Reshaping a nanobody interface with dihydroneopterin aldolase

The surface covered by this nanobody lay on 7,8-dihydroneopterin aldolase, a folate biosynthesis enzyme from Flavobacteriales. It comprised a short helix bearing isoleucines, strands carrying tyrosine, threonine and lysine side chains, and a loop with adjacent prolines.

Target sequence: MSKIFLEDIKIYAYHGVLPEENIIGTYYIINAEIHTDLWKASESDDLNDTISYADLNEIIHNEMKIRSKLLEHVAGRIISKINDNFPEISYIKLKISKTSPPMEGEMKGASIELEKSFKPNN

Starting nanobody sequence: QVQLVESGGGLVQAGGSLRLSCTASGYTGPIDIFAWYRQAPGKERELVAAINPEGNAYYADSVKGRFTISRDNTKNTVSLQMDSLKPEDTAVYYCNALIWNEIHPDYRSFWGQGTQVTVSS

Predicted structure:
Amino acid sequence: MSKIFLEDIKIYAYHGVLPEENIIGTYYIINAEIHTDLWKASESDDLNDTISYADLNEIIHNEMKIRSKLLEHVAGRIISKINDNFPEISYIKLKISKTSPPMEGEMKGASIELEKSFKPNN
Amino acid sequence: QVQLVESGGGLVQAGGSLRLSCTASGYTGPIDIFAWYRQAPGKERELVAAINPEGNAYYADSVKGRFTISRDNTKNTVSLQMDSLKPEDTAVYYCNALIWNEIHPDYRSFWGQGTQVTVSS
């Protein structure tokens, strides 16, 4: 199965339950692995035969602007939106890493990773 | 090398005001987060206020409504306006700057030398 990787997308966002998290925010790093058939595009050189990386990036950025309490929740929203827009995708794995500013504690951050398989349309 | 230079500390009567200022020199890029911390004798250093690149500000409960943090991104300067000062605000105040490192994705933290604020009864 062919794969698209979106690597190290950096976004400033305000997820979390603590007031300083919602007010100050921090940087998040997002990595995505998407399985879809790329062989048609590899032969045609036609943008209509692949999935636009800019469109995927836009979905990720837009969902990260909507605050969630849990990283799992925002990851779930991103996966759902990508699947809704690109039903030809058979698998999505999404990792969201939150980098904690060294203001309150020693933990450098937290990461979650969700993965989901789909029945492809066609 | 990033250097933070603080100014504006001193002695003031209770109920008075002071304005602290801190300028980052030796760095021309953006500062992501500025903060003010304070440390009173025999106590641990505590966060007083922080401000992000968009100007969103967070305050410790003990200073809310009395202190105002602000920044000037063109000069890489952060200020702390301290009003209605109390003897309990007596401490050494430290400027802190957090700069995102793109090569090793994490924050680098830089500190000023501290400025004494003393509030007399």

All structures and outcomes described here were computed from predicted interfaces, and none was measured. Residues are numbered sequentially along each chain, without an antibody numbering scheme. Each trial was made on, and compared with, the parent sequence, meaning the best design up to that point.

Trial 1. Aspartate 32 in the binder's CDR1, which lay against target Tyr27 and hydrogen-bonded to it, was changed to alanine. The replacement was predicted to diminish binding greatly, and no reliable bound arrangement emerged. Alanine's methyl group cannot accept a hydrogen bond, so the link to Tyr27 may have helped to position the nanobody.

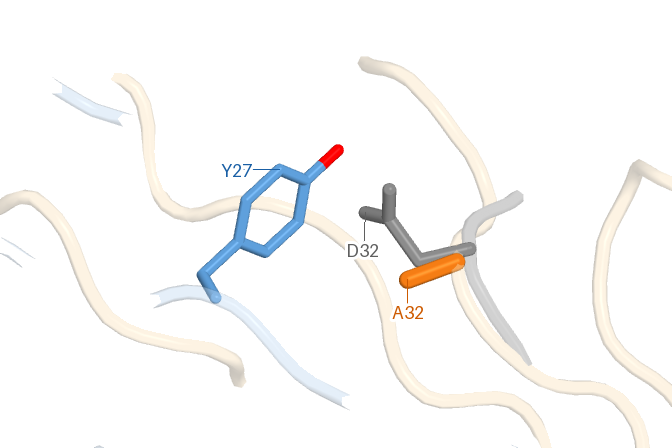
Aspartate 32 (gray) to alanine (orange), overlaid on the parent's pose, with target Tyr27 (blue). Dashes in these pictures mark polar contacts in a single prediction; the text counts only contacts that most of the models share.

Trial 2. Asparagine 52 in CDR2 was changed to serine, and tyrosine 107 in CDR3 to histidine. Asn52 had hydrogen-bonded to target Tyr14 and the Ile24 backbone, while Tyr107 had engaged target Thr26, Tyr27 and the stretch from Thr99 to Pro102. By the model, the variant was far less likely to bind. It could not be placed with confidence. Both side chains became smaller and perhaps fell short of their partners, but their effects were not separable.

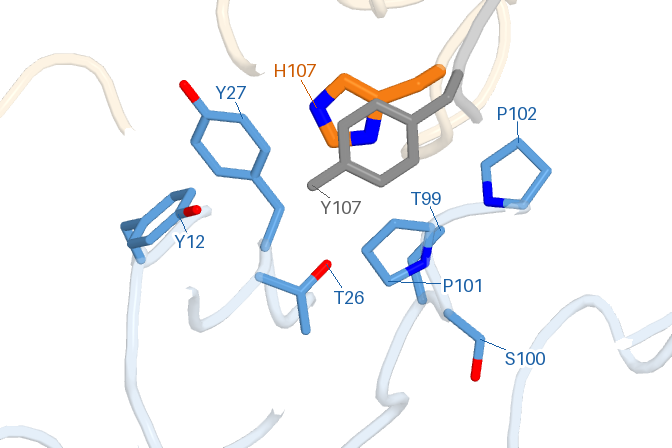
Tyrosine 107 to histidine, overlaid on the parent's pose, with target Thr26, Tyr27 and Thr99 to Pro102.

Trial 3. In CDR3, leucine 98 was changed to glutamine and glutamate 102 to aspartate. Leu98 had rested on target Pro101 and Pro102, and Glu102 had lain along target Lys10 in a salt bridge. The pair was computed to be unfavorable. Gln98 kept the proline contacts and hydrogen-bonded to the Pro102 backbone, while the shorter Asp102 kept only the salt bridge. Binder Asp32 also lost its packing with target Tyr27, so looser packing may have outweighed the new bond.

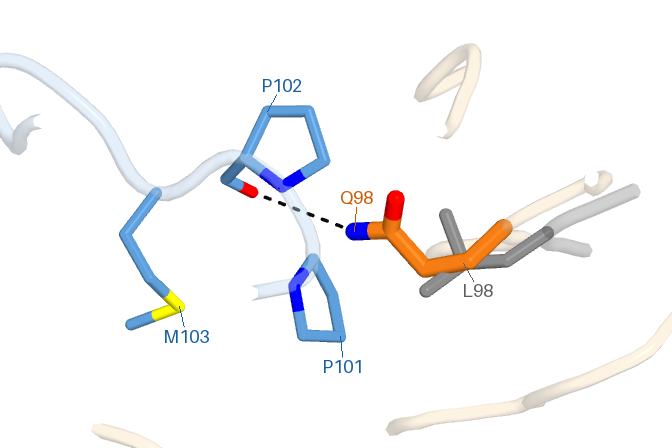
Leucine 98 to glutamine, with target Pro101, Pro102 and Met103.

Trial 4. Asparagine 56 in CDR2, which touched target Ile23 and hydrogen-bonded to its backbone, was changed to leucine. The result was inferior by the score. Leu56 leaned on target Tyr14 instead, and binder Glu102 lost its packing with target Lys10. Leaving Ile23 probably contributed to the decline, which a new salt bridge from binder Arg45 to target Glu104 did not offset.

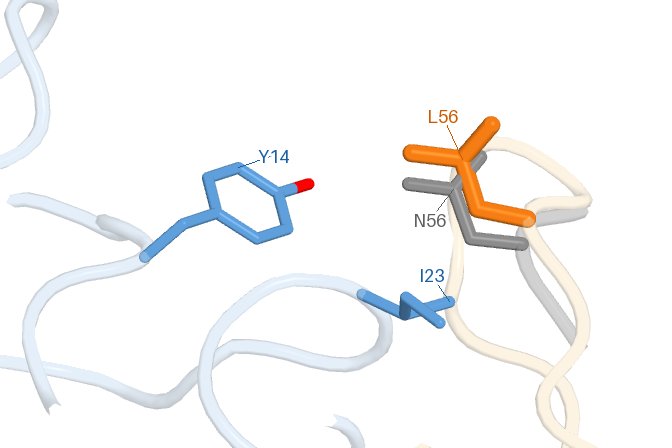
Asparagine 56 to leucine, with target Tyr14 and Ile23.

Trial 5. Tyrosine 107 was changed to tryptophan. The tyrosine had hydrogen-bonded to target Thr26 and the Tyr27 backbone, and had covered Tyr27 and Thr99 to Pro102. This replacement was predicted to boost binding, and the variant became the parent sequence. Trp107 lay against Tyr27, Ser100 and both prolines and hydrogen-bonded to Thr99. Proline rings stack well on aromatic faces, so the broader indole plausibly suited this site. Nearby, binder Leu98 exchanged target Pro101 for Met103, and binder Trp100 left target Lys10.

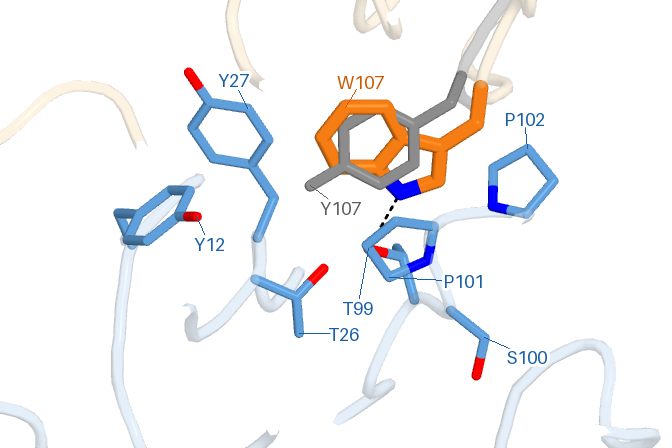
Tyrosine 107 to tryptophan, with target Thr26, Tyr27 and Thr99 to Pro102.

Trial 6. Tryptophan 100 in CDR3, which rested on target Tyr27 and Thr99, was changed to tyrosine. Predicted binding hardly moved, and the parent was kept. Tyr100 preserved those contacts and also reached target Lys10, suggesting that either aromatic ring could cover this part of the strands.

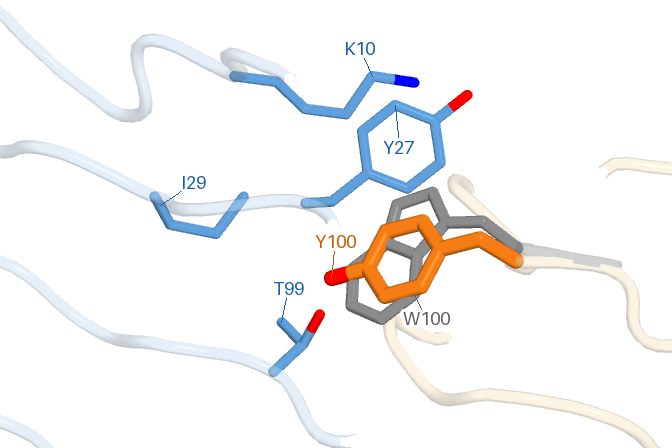
Tryptophan 100 to tyrosine, with target Lys10, Tyr27, Ile29 and Thr99.

Trial 7. Aspartate 32, the hydrogen-bonding partner of target Tyr27, was changed to lysine. The replacement was computed to be strongly unfavorable, and the geometry of the complex became uncertain. Lysine is longer, oppositely charged and unable to accept a hydrogen bond when protonated. Together with the alanine result, this pointed to a need for a short acceptor here.

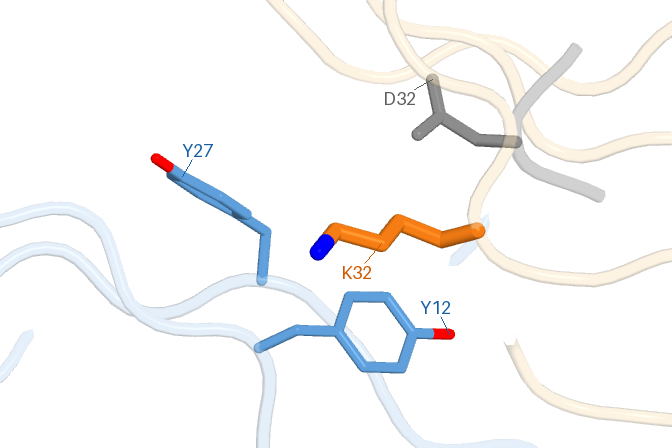
Aspartate 32 to lysine, with target Tyr12 and Tyr27.

Trial 8. Asparagine 56 was changed to tryptophan, and tryptophan 100 to threonine. The former had contacted target Ile23, the latter target Tyr27 and Thr99. The variant was far inferior by the score and yielded no trustworthy pose. Added bulk beside the helix, the loss of an aromatic ring over the strands, or both could have been responsible.

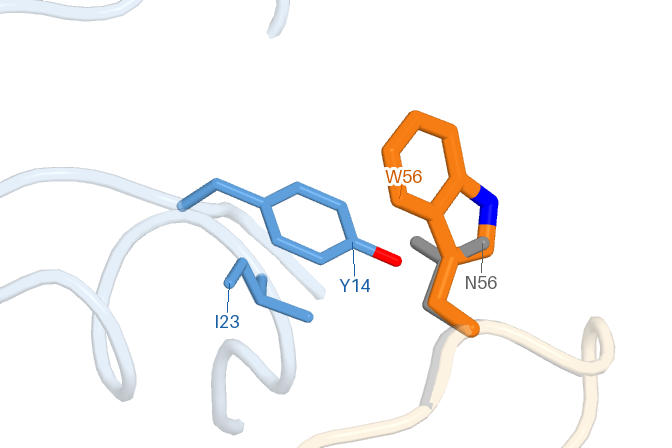
Asparagine 56 to tryptophan, overlaid on the parent's pose, with target Tyr14 and Ile23.

Trial 9. In CDR2, proline 53 was changed to phenylalanine and tyrosine 58 to leucine. In the parent, Pro53 touched target Tyr12, and Tyr58 touched Glu20, Ile23 and Ile24 of the target helix. By the model, the variant was more likely to bind, and both replacements were carried forward. Phe53 stayed on Tyr12, while Leu58 kept the helix contacts and added Pro19. Binder Trp107 gained a hydrogen bond to target Thr26, although binder Asn52 and Leu98 gave up some contact. Aromatic pairing and a closer aliphatic fit on the helix were both plausible causes, but neither was tested alone.

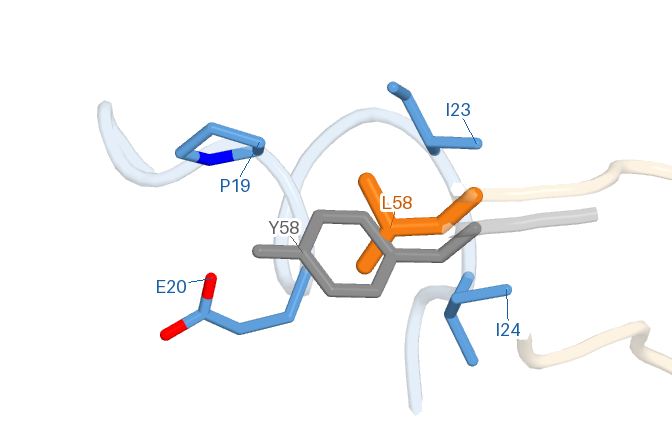
Tyrosine 58 to leucine, with target Pro19, Glu20, Ile23 and Ile24.

Trial 10. Alanine 50 in CDR2 was changed to glutamate, and tryptophan 107 to isoleucine. Ala50 had touched target Ile24, and Trp107 had spanned target Thr26, Tyr27 and Thr99 to Pro102. Together the replacements were predicted to diminish binding sharply. Glu50 still met Ile24 but brought its negative charge near target Glu20, and Ile107 reached only the prolines. Binder Tyr37 also lost its hydrogen bond to the target Met103 backbone. Repulsion and reduced coverage may both have mattered.

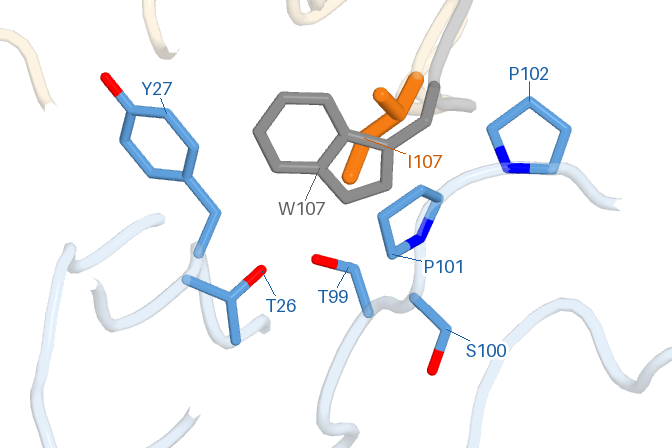
Tryptophan 107 to isoleucine, with target Thr26, Tyr27 and Thr99 to Pro102.

Trial 11. Tryptophan 107, which bridged the target's strands and proline loop, was changed to valine. The model rated this variant much less likely to bind and could not settle on a placement for it. This single replacement isolated the importance of the position. A small branched side chain presumably could not span the site, and it had no polar group to offer target Thr26 or Thr99.

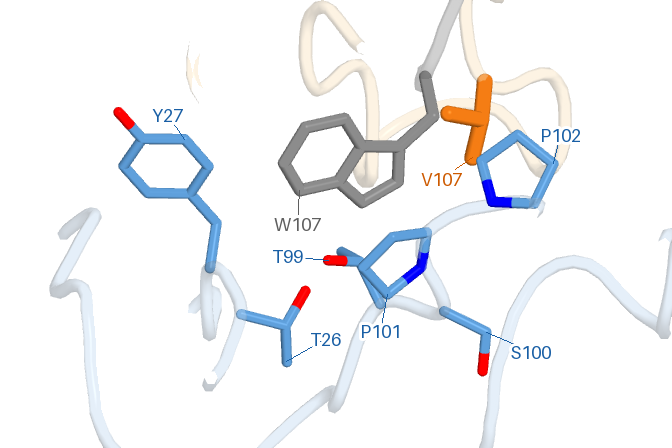
Tryptophan 107 to valine, overlaid on the parent's pose, with target Thr26, Tyr27 and Thr99 to Pro102.

Trial 12. Leucine 58, which lay on target Pro19, Glu20, Ile23 and Ile24, was changed to isoleucine. The two designs were about level by the score, so leucine remained. Ile58 met the same residues, with some contacts gained and lost elsewhere. The helix apparently accepted either branching pattern in an aliphatic side chain of this size.

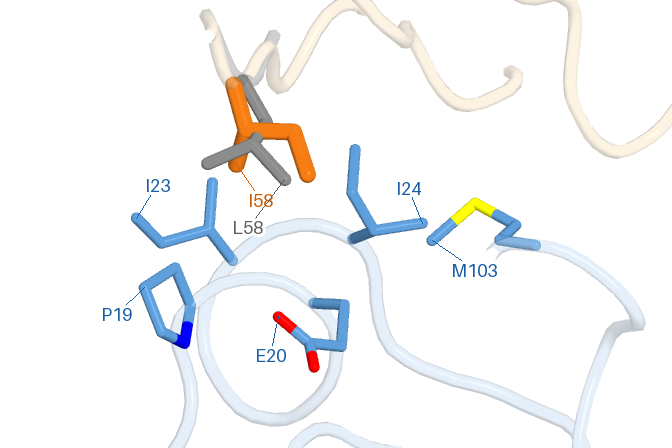
Leucine 58 to isoleucine, with target Pro19, Glu20, Ile23, Ile24 and Met103.

Trial 13. Leucine 98, which touched target Pro102, was changed to asparagine, and glutamate 102, which paired with target Lys10, to aspartate. The combination was computed to be roughly neutral and was not adopted. Asn98 only grazed the target loop, while Asp102 kept the salt bridge. Binder Trp107 lost its bond to target Thr26, but binder Ser109 came against target Pro102, perhaps compensating. Trial 3 had differed in both parent and residue 98, so the contrast had no single clear cause.

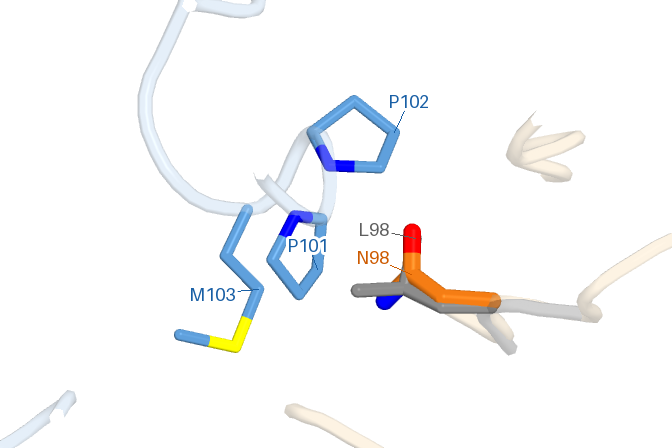
Leucine 98 to asparagine, with target Pro101, Pro102 and Met103.

Trial 14. Asparagine 56 was changed to arginine. In this parent, it touched target Ile23 and hydrogen-bonded to both that residue's backbone and target Tyr14. The variant was about as likely to bind, by the model, and the parent stood. Arg56 made neither hydrogen bond but lay against both residues. Unlike the leucine of trial 4, it retained Ile23, hinting that this contact mattered more than the bonds.

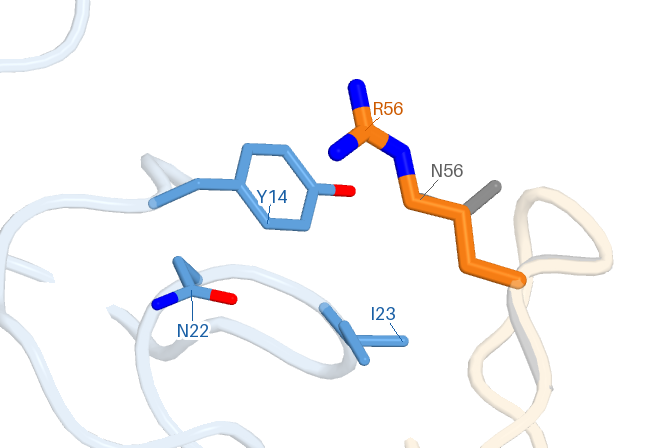
Asparagine 56 to arginine, with target Tyr14, Asn22 and Ile23.

Trial 15. Isoleucine 33 in CDR1, which contacted target Ile24 and Pro101, was changed to valine. This was predicted neither to boost nor to diminish binding appreciably, and isoleucine was retained. Shorter by one carbon, Val33 kept Ile24 but no longer reached Pro101, a contact that therefore seemed to contribute little.

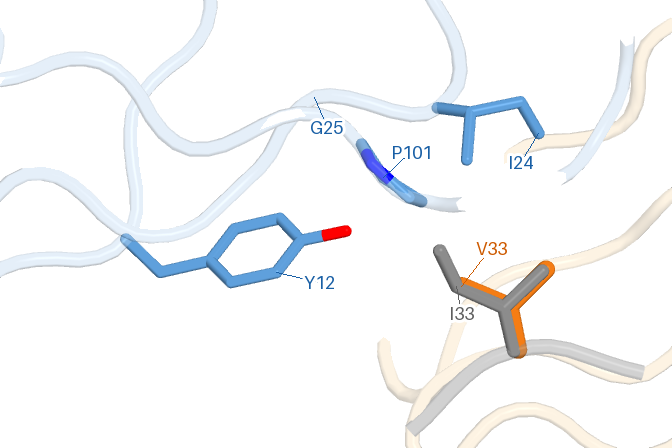
Isoleucine 33 to valine, with target Tyr12, Ile24, Gly25 and Pro101.

Trial 16. In CDR2, asparagine 52 was changed to glycine and alanine 57 to leucine. Asn52 had hydrogen-bonded to target Tyr14 and the Ile24 backbone, whereas Ala57 had merely brushed the helix. By the score, the variant was inferior. Neither new residue made much contact, and binder Glu54 and Asn56 also lost their hydrogen bonds to Tyr14. Disruption of this polar network was a likely cause, although the share of each replacement was unknown.

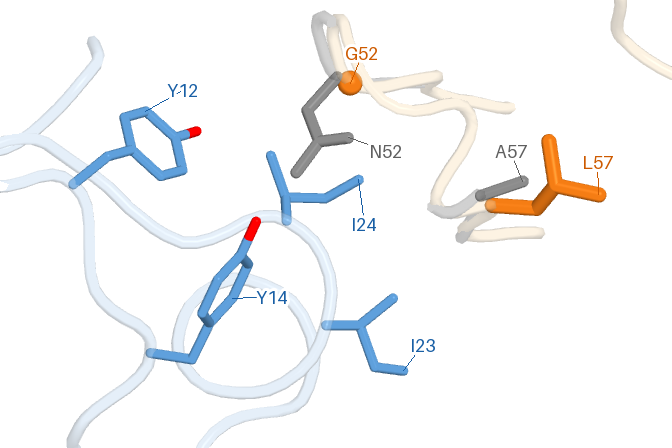
Asparagine 52 to glycine and alanine 57 to leucine, with target Tyr12, Tyr14, Ile23 and Ile24.

Trial 17. Alanine 50, beside target Ile24, was changed to isoleucine, and tryptophan 107, against target Tyr27 and the proline loop, to serine. The pair was computed to be highly unfavorable. Ile50 maintained the Ile24 contact, but Ser107 lost all of the tryptophan's partners and only skimmed the target's Met107. In light of trial 11, the missing indole was the probable explanation, though a cost from Ile50 could not be excluded.

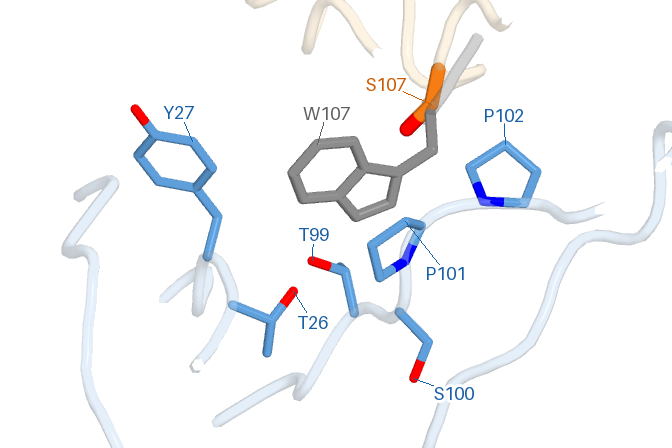
Tryptophan 107 to serine, with target Thr26, Tyr27 and Thr99 to Pro102.

Trial 18. In CDR3, aspartate 106 and tryptophan 107 were both changed to threonine. Asp106 had formed a salt bridge with target Lys108, and Trp107 had covered the target's strands and prolines. These replacements were predicted to diminish binding severely. Thr106 touched Lys108 without a charge to pair with it, and Thr107 reached only target Pro102. Binder Ile33 and Tyr37 also lost contacts with the target loop, suggesting that this side of the interface had loosened.

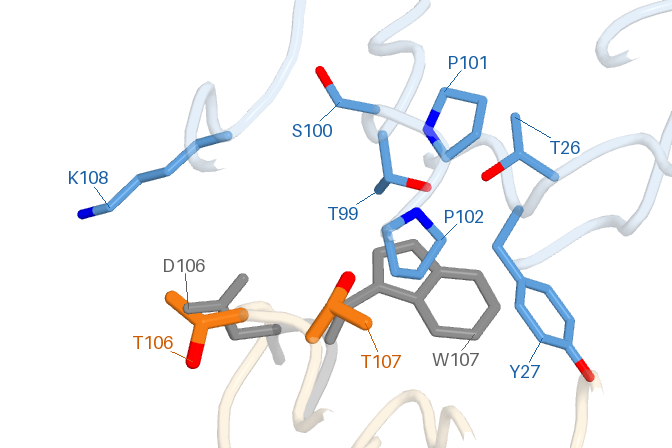
Aspartate 106 and tryptophan 107 to threonine, with target Thr26, Tyr27, Thr99 to Pro102 and Lys108.

The best design overall came from trial 9 and combined tyrosine 107 to tryptophan, proline 53 to phenylalanine and tyrosine 58 to leucine. It was far superior to the starting nanobody by the score, and its interface was predicted with confidence.

Final nanobody sequence: QVQLVESGGGLVQAGGSLRLSCTASGYTGPIDIFAWYRQAPGKERELVAAINFEGNALYADSVKGRFTISRDNTKNTVSLQMDSLKPEDTAVYYCNALIWNEIHPDWRSFWGQGTQVTVSS

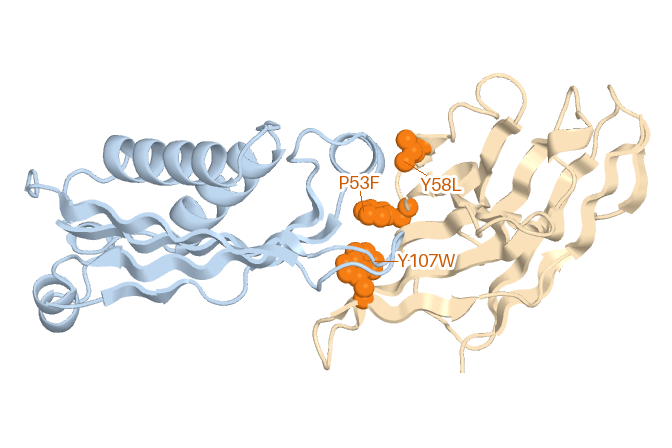
The final complex, with the target in pale blue, the binder in pale orange and the replaced side chains Phe53, Leu58 and Trp107 as orange spheres.

Against this target, the predictions favored a large aromatic side chain at binder position 107, where tryptophan covered target Tyr27 and the prolines while hydrogen-bonding to the threonines. They also favored aspartate at position 32, facing Tyr27. In CDR2, they preferred Phe53 on target Tyr12 together with leucine or isoleucine at 58 on the helix, and an intact polar network around Asn52. Binder positions 102 and 106 offered acidic partners to target lysines, although neither was varied alone. Valine at 33, arginine at 56 and tyrosine at 100 were tolerated without gain.

The predictions argued against small or aliphatic side chains at 107, alanine or lysine at 32, and leucine at 56. More tentatively, because the evidence came from paired replacements, they also disfavored shrinking Asn52, removing the aromatic ring at 100, and placing a negative charge at 50 near target Glu20.